The target is the CGNR zinc finger domain-containing protein from Verrucosispora sioxanthis.

Target sequence: MAARAAALANAQLDNLTDLQALLSDQPGLRATVTTADVHRQRLVRQHLRKVFDDVAAGQEQQVVQRLNTLLARYRVRPTITGTSPADWHISLAAPGTPSSVAYLAATVWGLAVWLCQRGIDRLGVCAEPHCHTVFLDHDSNRRRRFCSERCATRAHVRAHRARQRATRS

Starting minibinder sequence: NSSSSSSSELAALMAQAIAEAIEFGEDFIELEGADIMFQSKENGLSEEEFEEKMEEAREEFEEEFEEFIEDKLEEIAKAQ

Modelled complex:
Amino acid sequence: MAARAAALANAQLDNLTDLQALLSDQPGLRATVTTADVHRQRLVRQHLRKVFDDVAAGQEQQVVQRLNTLLARYRVRPTITGTSPADWHISLAAPGTPSSVAYLAATVWGLAVWLCQRGIDRLGVCAEPHCHTVFLDHDSNRRRRFCSERCATRAHVRAHRARQRATRS
Amino acid sequence: NSSSSSSSELAALMAQAIAEAIEFGEDFIELEGADIMFQSKENGLSEEEFEEKMEEAREEFEEEFEEFIEDKLEEIAKAQ
């Protein structure tokens, strides 16, 4: 569930096709989303990105406030659902909640749980210039700086070239 | 289907679009309003700073709402 938050925060969401691609593992929801859902997802994406940016800026109380606002807006309310005892499970949204809203509720919940269990410094923004990709840092011993090995490699190559230029001047 | 059936379908599409636009506006206002209220409380915003943030949010809302409406109108046009 926390991985959904990073995926949404990084997603291209210009149109319905983009949203459907984001929901590739949710075939029922993918079939029912609309252009209105694109705009809702884009708004939530913006606020999720602000969470990661607030972490990078050291704004700990802002991070918590923003997540609590999202949890309240999308009415995260754990409920036992299911048609029979064999099917009983916890749903994070109240009965009757539209599937697109329930998806957002689970997404925000997953990020909030991650923050509480793993720590605020496990939310990262890529240090590579112009990348802006956010990520969940699974490293137990050091703070990860880049979203991928590709970006880390690009940064190392750029730093090497800069050192070479400096020795020539 | 007849033109009367198409007119009923168009009216239903417009009603749904209006309801969705209202809900989007509520989402925007609640999320952005909470952000500004928190900053005001925690950062001690002056009246001028608070008004500036409110004006920025209103401008952003107008832009996002226009995009929402344009997308819904295009969607309705394609359904016709």

All structures and outcomes here are computed predictions rather than measurements, and real binding may differ.

## Variant 1: E23F

Glu23, on the binder's first helix, forms a salt bridge with the target's Arg40. Swapping it for phenylalanine sharply reduces predicted binding. The ring only grazes target Arg40 and Arg73, and binder Asp35 loses its hydrogen bond to target Gln62. An acid probably suits this positively charged patch better, and the starting design remains the parent sequence.

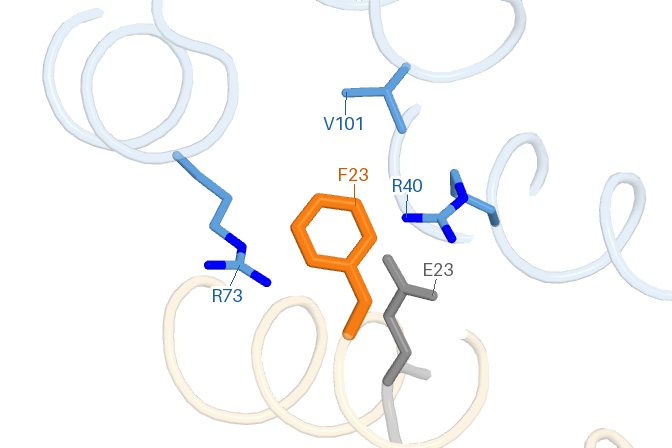
E23F near target Arg40, Arg73 and Val101, with the old side chain in gray, the new one in orange and target residues in blue. In every panel, a dashed line is a polar contact in that particular model; the description keeps to bonds found in a majority of the models.

## Variant 2: E42Q

Farther along the first helix, Glu42 brushes the target's Gln61. With its neutral counterpart, glutamine, predicted binding is essentially unchanged. The contact stays just as faint, though binder Glu75 stops resting against target Thr35. Charge seems to matter little at this edge, and the swap is not kept.

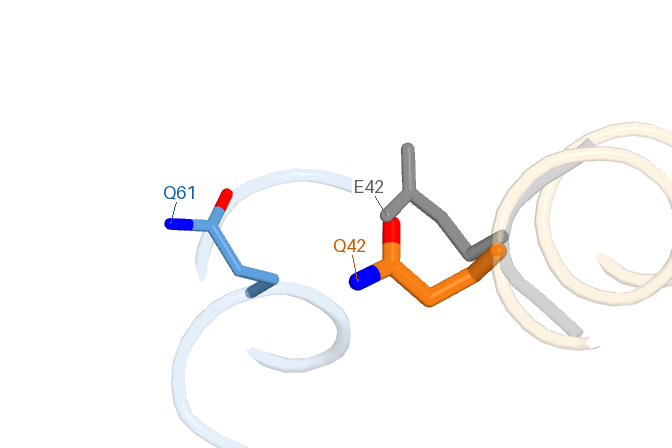
E42Q beside target Gln61.

## Variant 3: F68Q and K72D

Both swaps fall on the binder's second helix, where Phe68 lies against target Ala36 and His39, and Lys72 skims target Thr35 and Ala36. The pair is strongly disfavored by the calculation.

Gln68 keeps the ring's partners, Asp72 hydrogen-bonds to Thr35 as binder Glu75 loses that bond, and binder Asp27 gains one to target Tyr74. Losing aromatic surface or adding acid to an already acidic helix could be responsible, but the effects cannot be separated.

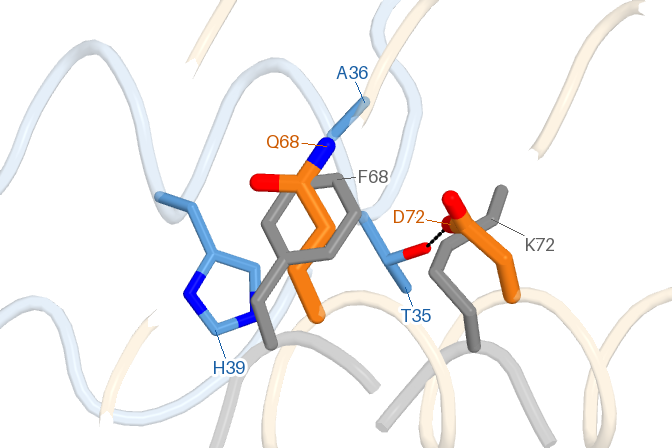
F68Q and K72D with target Thr35, Ala36 and His39.

## Variant 4: F24Q

Phe24 on the first helix nestles against the target's His39 and Leu43. When it becomes glutamine, predicted affinity decreases steeply, and the binder can no longer be placed reliably on the target. The ring is likely a hydrophobic anchor that a flexible, polar amide cannot replace.

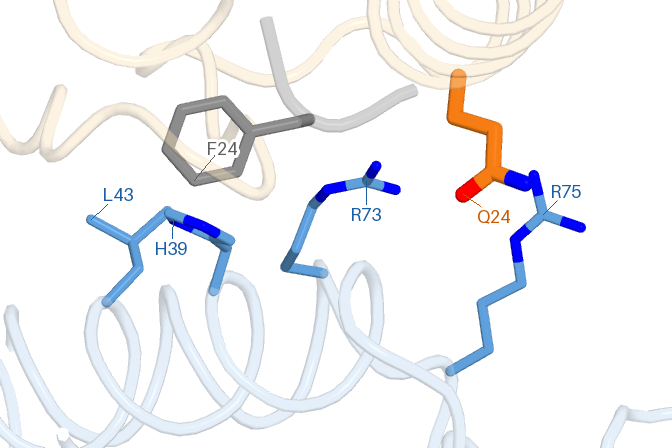
F24Q overlaid on the parent's pose, with target His39, Leu43, Arg73 and Arg75.

## Variant 5: Q39T and E60N

The binder's Gln39, on the first helix, just reaches target Gln62, while Glu60 on the second hydrogen-bonds to target Gln46. Shortening both leaves predicted binding about the same. Neither new residue holds a lasting contact with the target, and binder Asp35 loses its hydrogen bond to Gln62. These polar contacts appear dispensable, and the parent sequence stays.

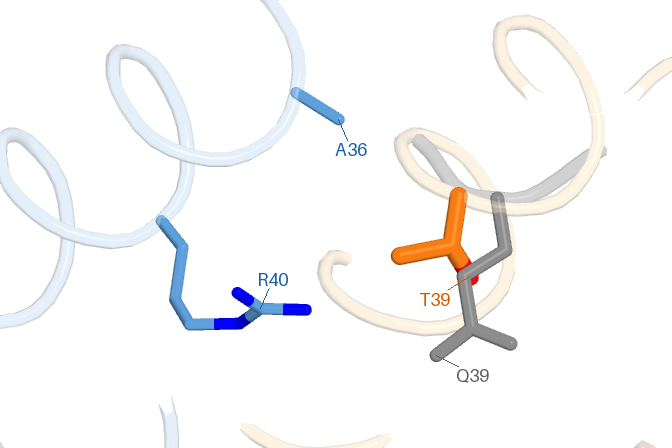
Q39T with the old binder overlaid on the new pose, showing target Ala36 and Arg40.

## Variant 6: D27E

From the middle of the first helix, Asp27 forms salt bridges with the target's Arg40 and Arg73. The glutamate variant comes out about level in the prediction and is not adopted. Glu27 preserves the bridges and lays its longer chain against the arginines, suggesting that an acid of either length can serve these flexible partners.

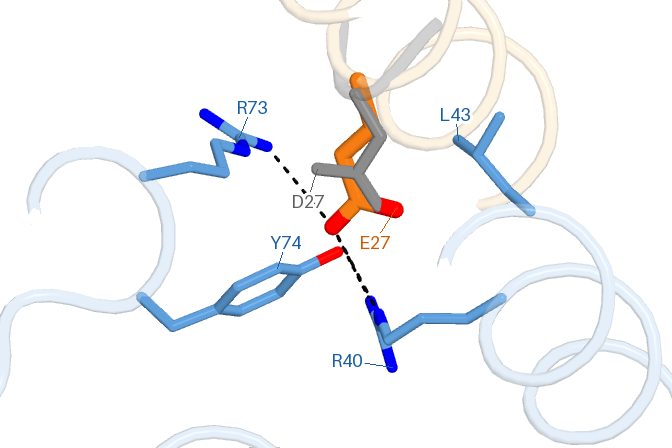
D27E among target Arg40, Leu43, Arg73 and Tyr74.

## Variant 7: E20L and D35E

On the first helix, Glu20 rests on target Ala36, while Asp35 pairs with the charges of target Lys50 and Arg66 and hydrogen-bonds to Gln62. Together, these swaps reduce predicted binding.

Leu20 still meets Ala36, Glu35 keeps the salt bridges without the Gln62 bond, and binder Glu75 gains a hydrogen bond to the backbone of target Thr35. Variant 5 lost the Gln62 bond at no apparent cost, so the contacts do not explain the decline, and either swap could be responsible.

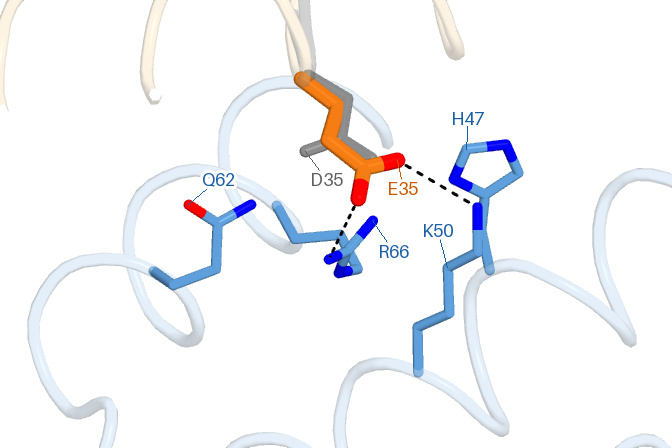
D35E with target His47, Lys50, Gln62 and Arg66.

## Variant 8: E32I

Glu32 on the first helix leans on target His47, hydrogen-bonds to it and to Gln46, and forms a salt bridge with Lys50. Isoleucine here comes out behind in the prediction. It retains only a nonpolar contact with His47, and binder Phe24 slips off target Leu43. A branched side chain unable to hydrogen-bond may be a poor match for this polar spot.

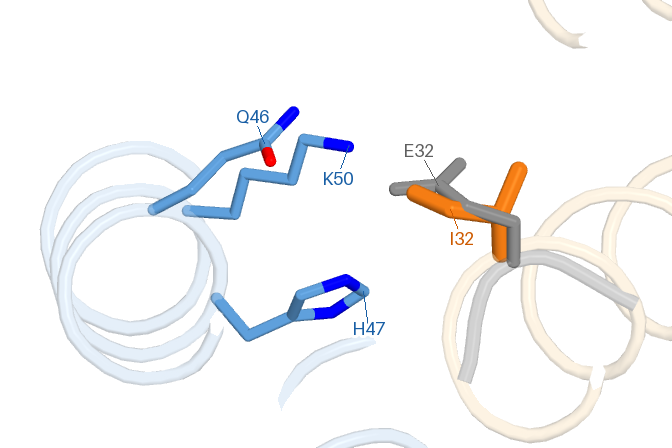
E32I facing target Gln46, His47 and Lys50.

## Variant 9: E32N

The same Glu32, with its links to target Gln46, His47 and Lys50, now becomes asparagine. Predicted affinity increases, and E32N enters the parent sequence.

Asn32 keeps just the hydrogen bond to His47. Since isoleucine also gives up Gln46 and Lys50, the histidine bond may be what separates the two swaps. Why asparagine beats glutamate is less clear, though a compact, neutral amide may cost less to pull out of water.

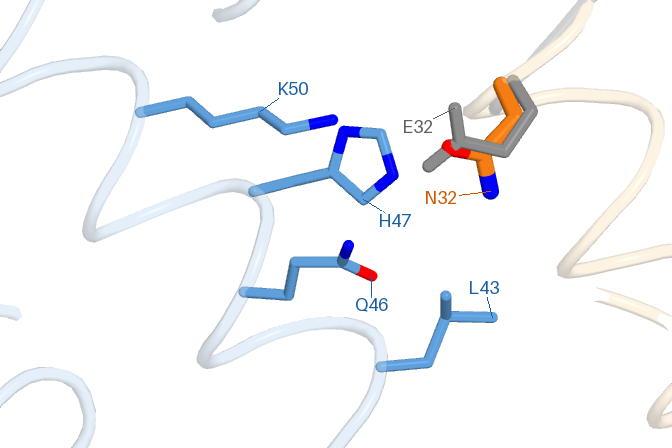
E32N with target Leu43, Gln46, His47 and Lys50.

## Variant 10: F38Y

Late in the first helix, Phe38 lies across the target's Gln61, Gln62 and Gln65. Adding a hydroxyl to make tyrosine leaves predicted affinity roughly where it was. Tyr38 loses Gln61 but still covers Gln62 and Gln65, so either ring seems adequate. The parent keeps phenylalanine.

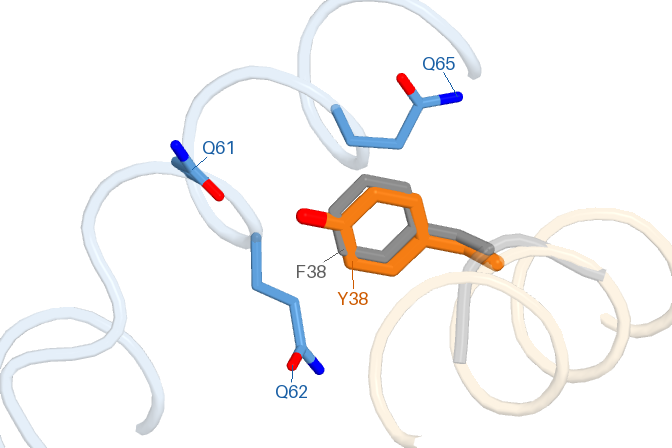
F38Y against target Gln61, Gln62 and Gln65.

## Variant 11: D35Y

Tyrosine replaces binder Asp35, the salt-bridge partner of target Lys50 and Arg66 and hydrogen-bond partner of Gln62. The calculation heavily disfavors this variant. Tyr35 bonds to Gln62 and rests against Arg66, but the salt bridges are gone. Negative charge is probably this position's main contribution.

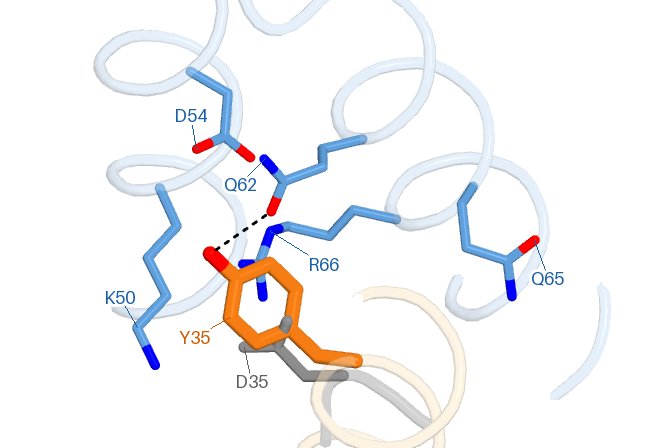
D35Y surrounded by target Lys50, Asp54, Gln62, Gln65 and Arg66.

## Variant 12: Q39Y

Binder Gln39, in glancing contact with target Gln62, is swapped for tyrosine. Predicted binding is effectively unchanged, and Gln39 stays. The ring finds no stable partner on the target, although binder Glu75 picks up a hydrogen bond to the backbone of target Thr35. As with threonine earlier, position 39 looks too peripheral to matter much.

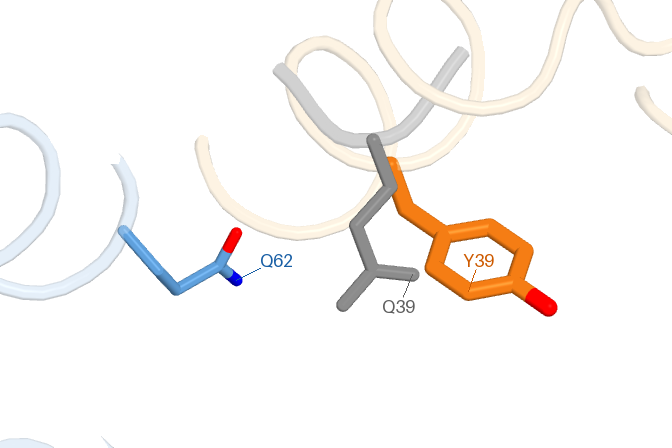
Q39Y near target Gln62.

## Variant 13: E30D

Glu30 on the first helix runs alongside target Arg73 and forms a salt bridge with it. Aspartate is neither favored nor disfavored by the calculation. The shorter acid maintains the same interactions, which suggests that length is negotiable here, as at position 27. Glu30 is retained.

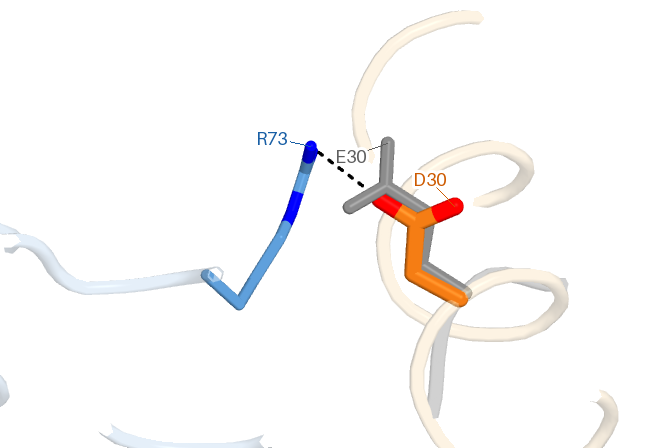
E30D beside target Arg73.

## Variant 14: F28M and E70K

Phe28 on the first helix presses against target Leu43, whereas Glu70 on the second has no consistent target contact. With both swaps, predicted binding improves, and they join E32N in the parent sequence.

Met28 still touches Leu43, and Lys70 stays out of the interface. Nearby, binder Phe24 gains contact with target Arg40, and a backbone hydrogen bond links binder Glu23 with target Arg73. Flexible methionine may let the helix settle better, or lysine may ease repulsion within the acidic binder. Neither swap can be credited alone.

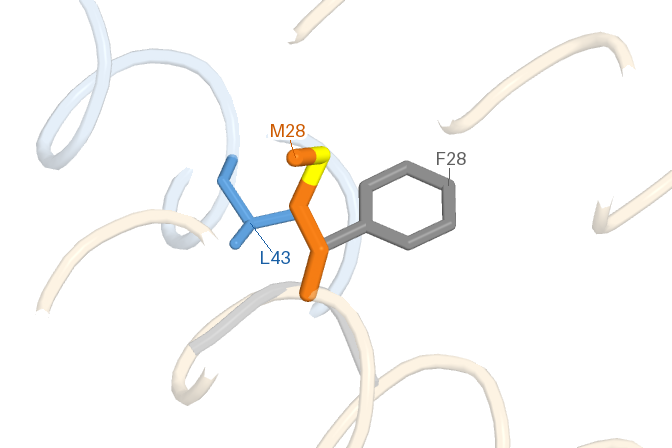
F28M next to target Leu43.

## Variant 15: M28F and A34G

Binder Met28, against target Leu43, returns to phenylalanine, while Ala34, which sits on target Thr69 from the same helix, becomes glycine. This variant comes out far behind in the prediction.

Phe28 still meets Leu43, but Gly34 loses Thr69. The contacts just gained by binder Glu23 and Phe24 disappear, and binder Leu31 parts from target Arg73, though binder Glu75 bonds to the backbone of target Thr35. Glycine removes a methyl group and tends to destabilize helices, which may compound any cost of the reversal.

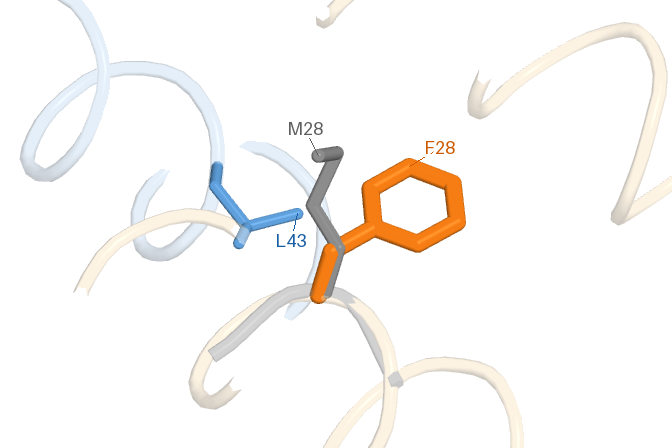
M28F next to target Leu43.

## Variant 16: L31R and E42M

On the first helix, Leu31 tucks in among the target's Leu43, His47, Thr69, Leu70 and Arg73, while Glu42 only skirts target Gln61. Predicted binding is greatly reduced by these swaps, and no dependable bound arrangement emerges. Forcing a positive charge into a largely nonpolar pocket beside Arg73 is a plausible cause, although a contribution from Met42 cannot be excluded.

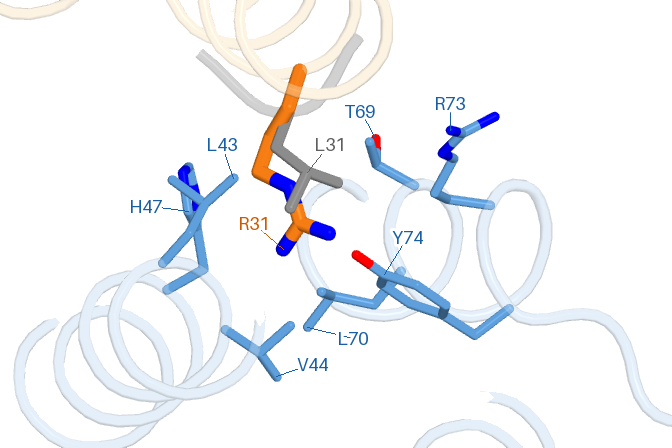
L31R overlaid on the parent's pose, with target Leu43, Val44, His47, Thr69, Leu70, Arg73 and Tyr74.

## Variant 17: F61L

Phe61, on the binder's second helix, makes no sustained contact with the target. Predicted affinity decreases when leucine takes its place. Leu61 does not engage the target either, so interface contacts offer no explanation. The larger ring may help support the binder's own fold.

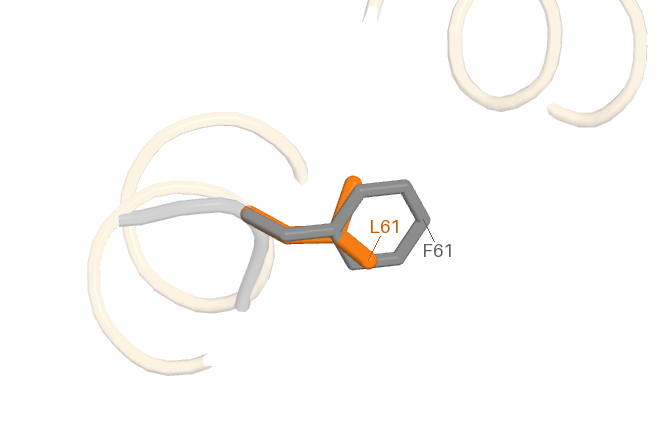
F61L, with no target residue close enough to be drawn.

## Variant 18: L31Q and F38Y

Glutamine replaces binder Leu31 in the pocket formed by target Leu43, His47, Thr69, Leu70 and Arg73, and tyrosine replaces binder Phe38 over target Gln61, Gln62 and Gln65. The combination is strongly disfavored by the calculation, which leaves the binder's placement uncertain.

F38Y alone made little difference in an earlier parent, so suspicion falls on Gln31. Even an uncharged polar group appears to suit this pocket poorly.

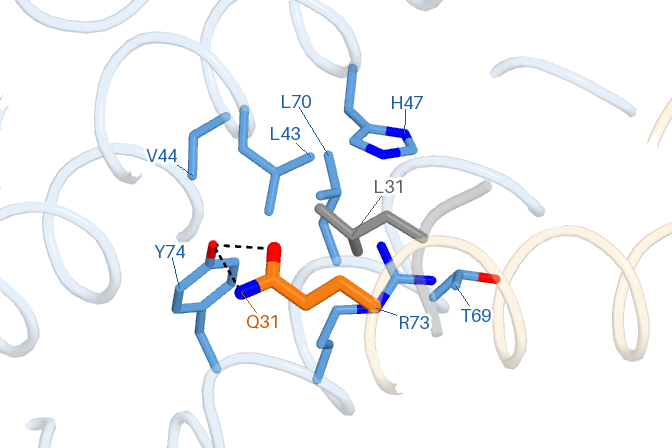
L31Q with target Leu43, Val44, His47, Thr69, Leu70, Arg73 and Tyr74.

## What the predictions favor

The best design is variant 14, which carries F28M, E32N and E70K and comes out far ahead of the starting minibinder in the prediction.

Final sequence: NSSSSSSSELAALMAQAIAEAIEFGEDMIELNGADIMFQSKENGLSEEEFEEKMEEAREEFEEEFEEFIKDKLEEIAKAQ

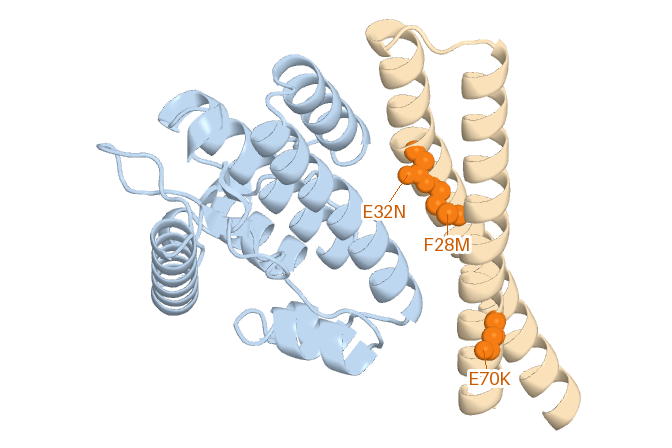
The final complex, with the target in pale blue, the binder in pale orange and the side chains changed by F28M, E32N and E70K as orange spheres.

Against this target, the predictions favor a hydrophobic stripe along the binder's first helix. Phe24 covers target His39, Arg40 and Leu43, and Leu31 fills the pocket between target Leu43 and Leu70. Met28, Ala34 and an aromatic ring at position 38 extend the stripe, though methionine's advantage appears only alongside Lys70.

Around the stripe, they favor acids facing the target's positive charges: Glu23 and an acid of either length at 27 and 30 for the Arg40 and Arg73 patch, and Asp35 for Lys50 and Arg66. Of the residues tried at binder position 32, a small, neutral hydrogen-bond partner for target His47 does best. On the second helix, Phe68, Asp71 and Glu75 meet the patch of target Thr35, Ala36 and His39, and Phe61 seems worth keeping despite having no steady partner on the target. Binder positions 39, 42 and 60 appear more forgiving.

The calculations argue against polar side chains at 24 or 31, aromatic rings in place of the acids at 23 or 35, and isoleucine at 32. Glycine at 34 and glutamine at 68 also deserve caution, though each appears only alongside another swap.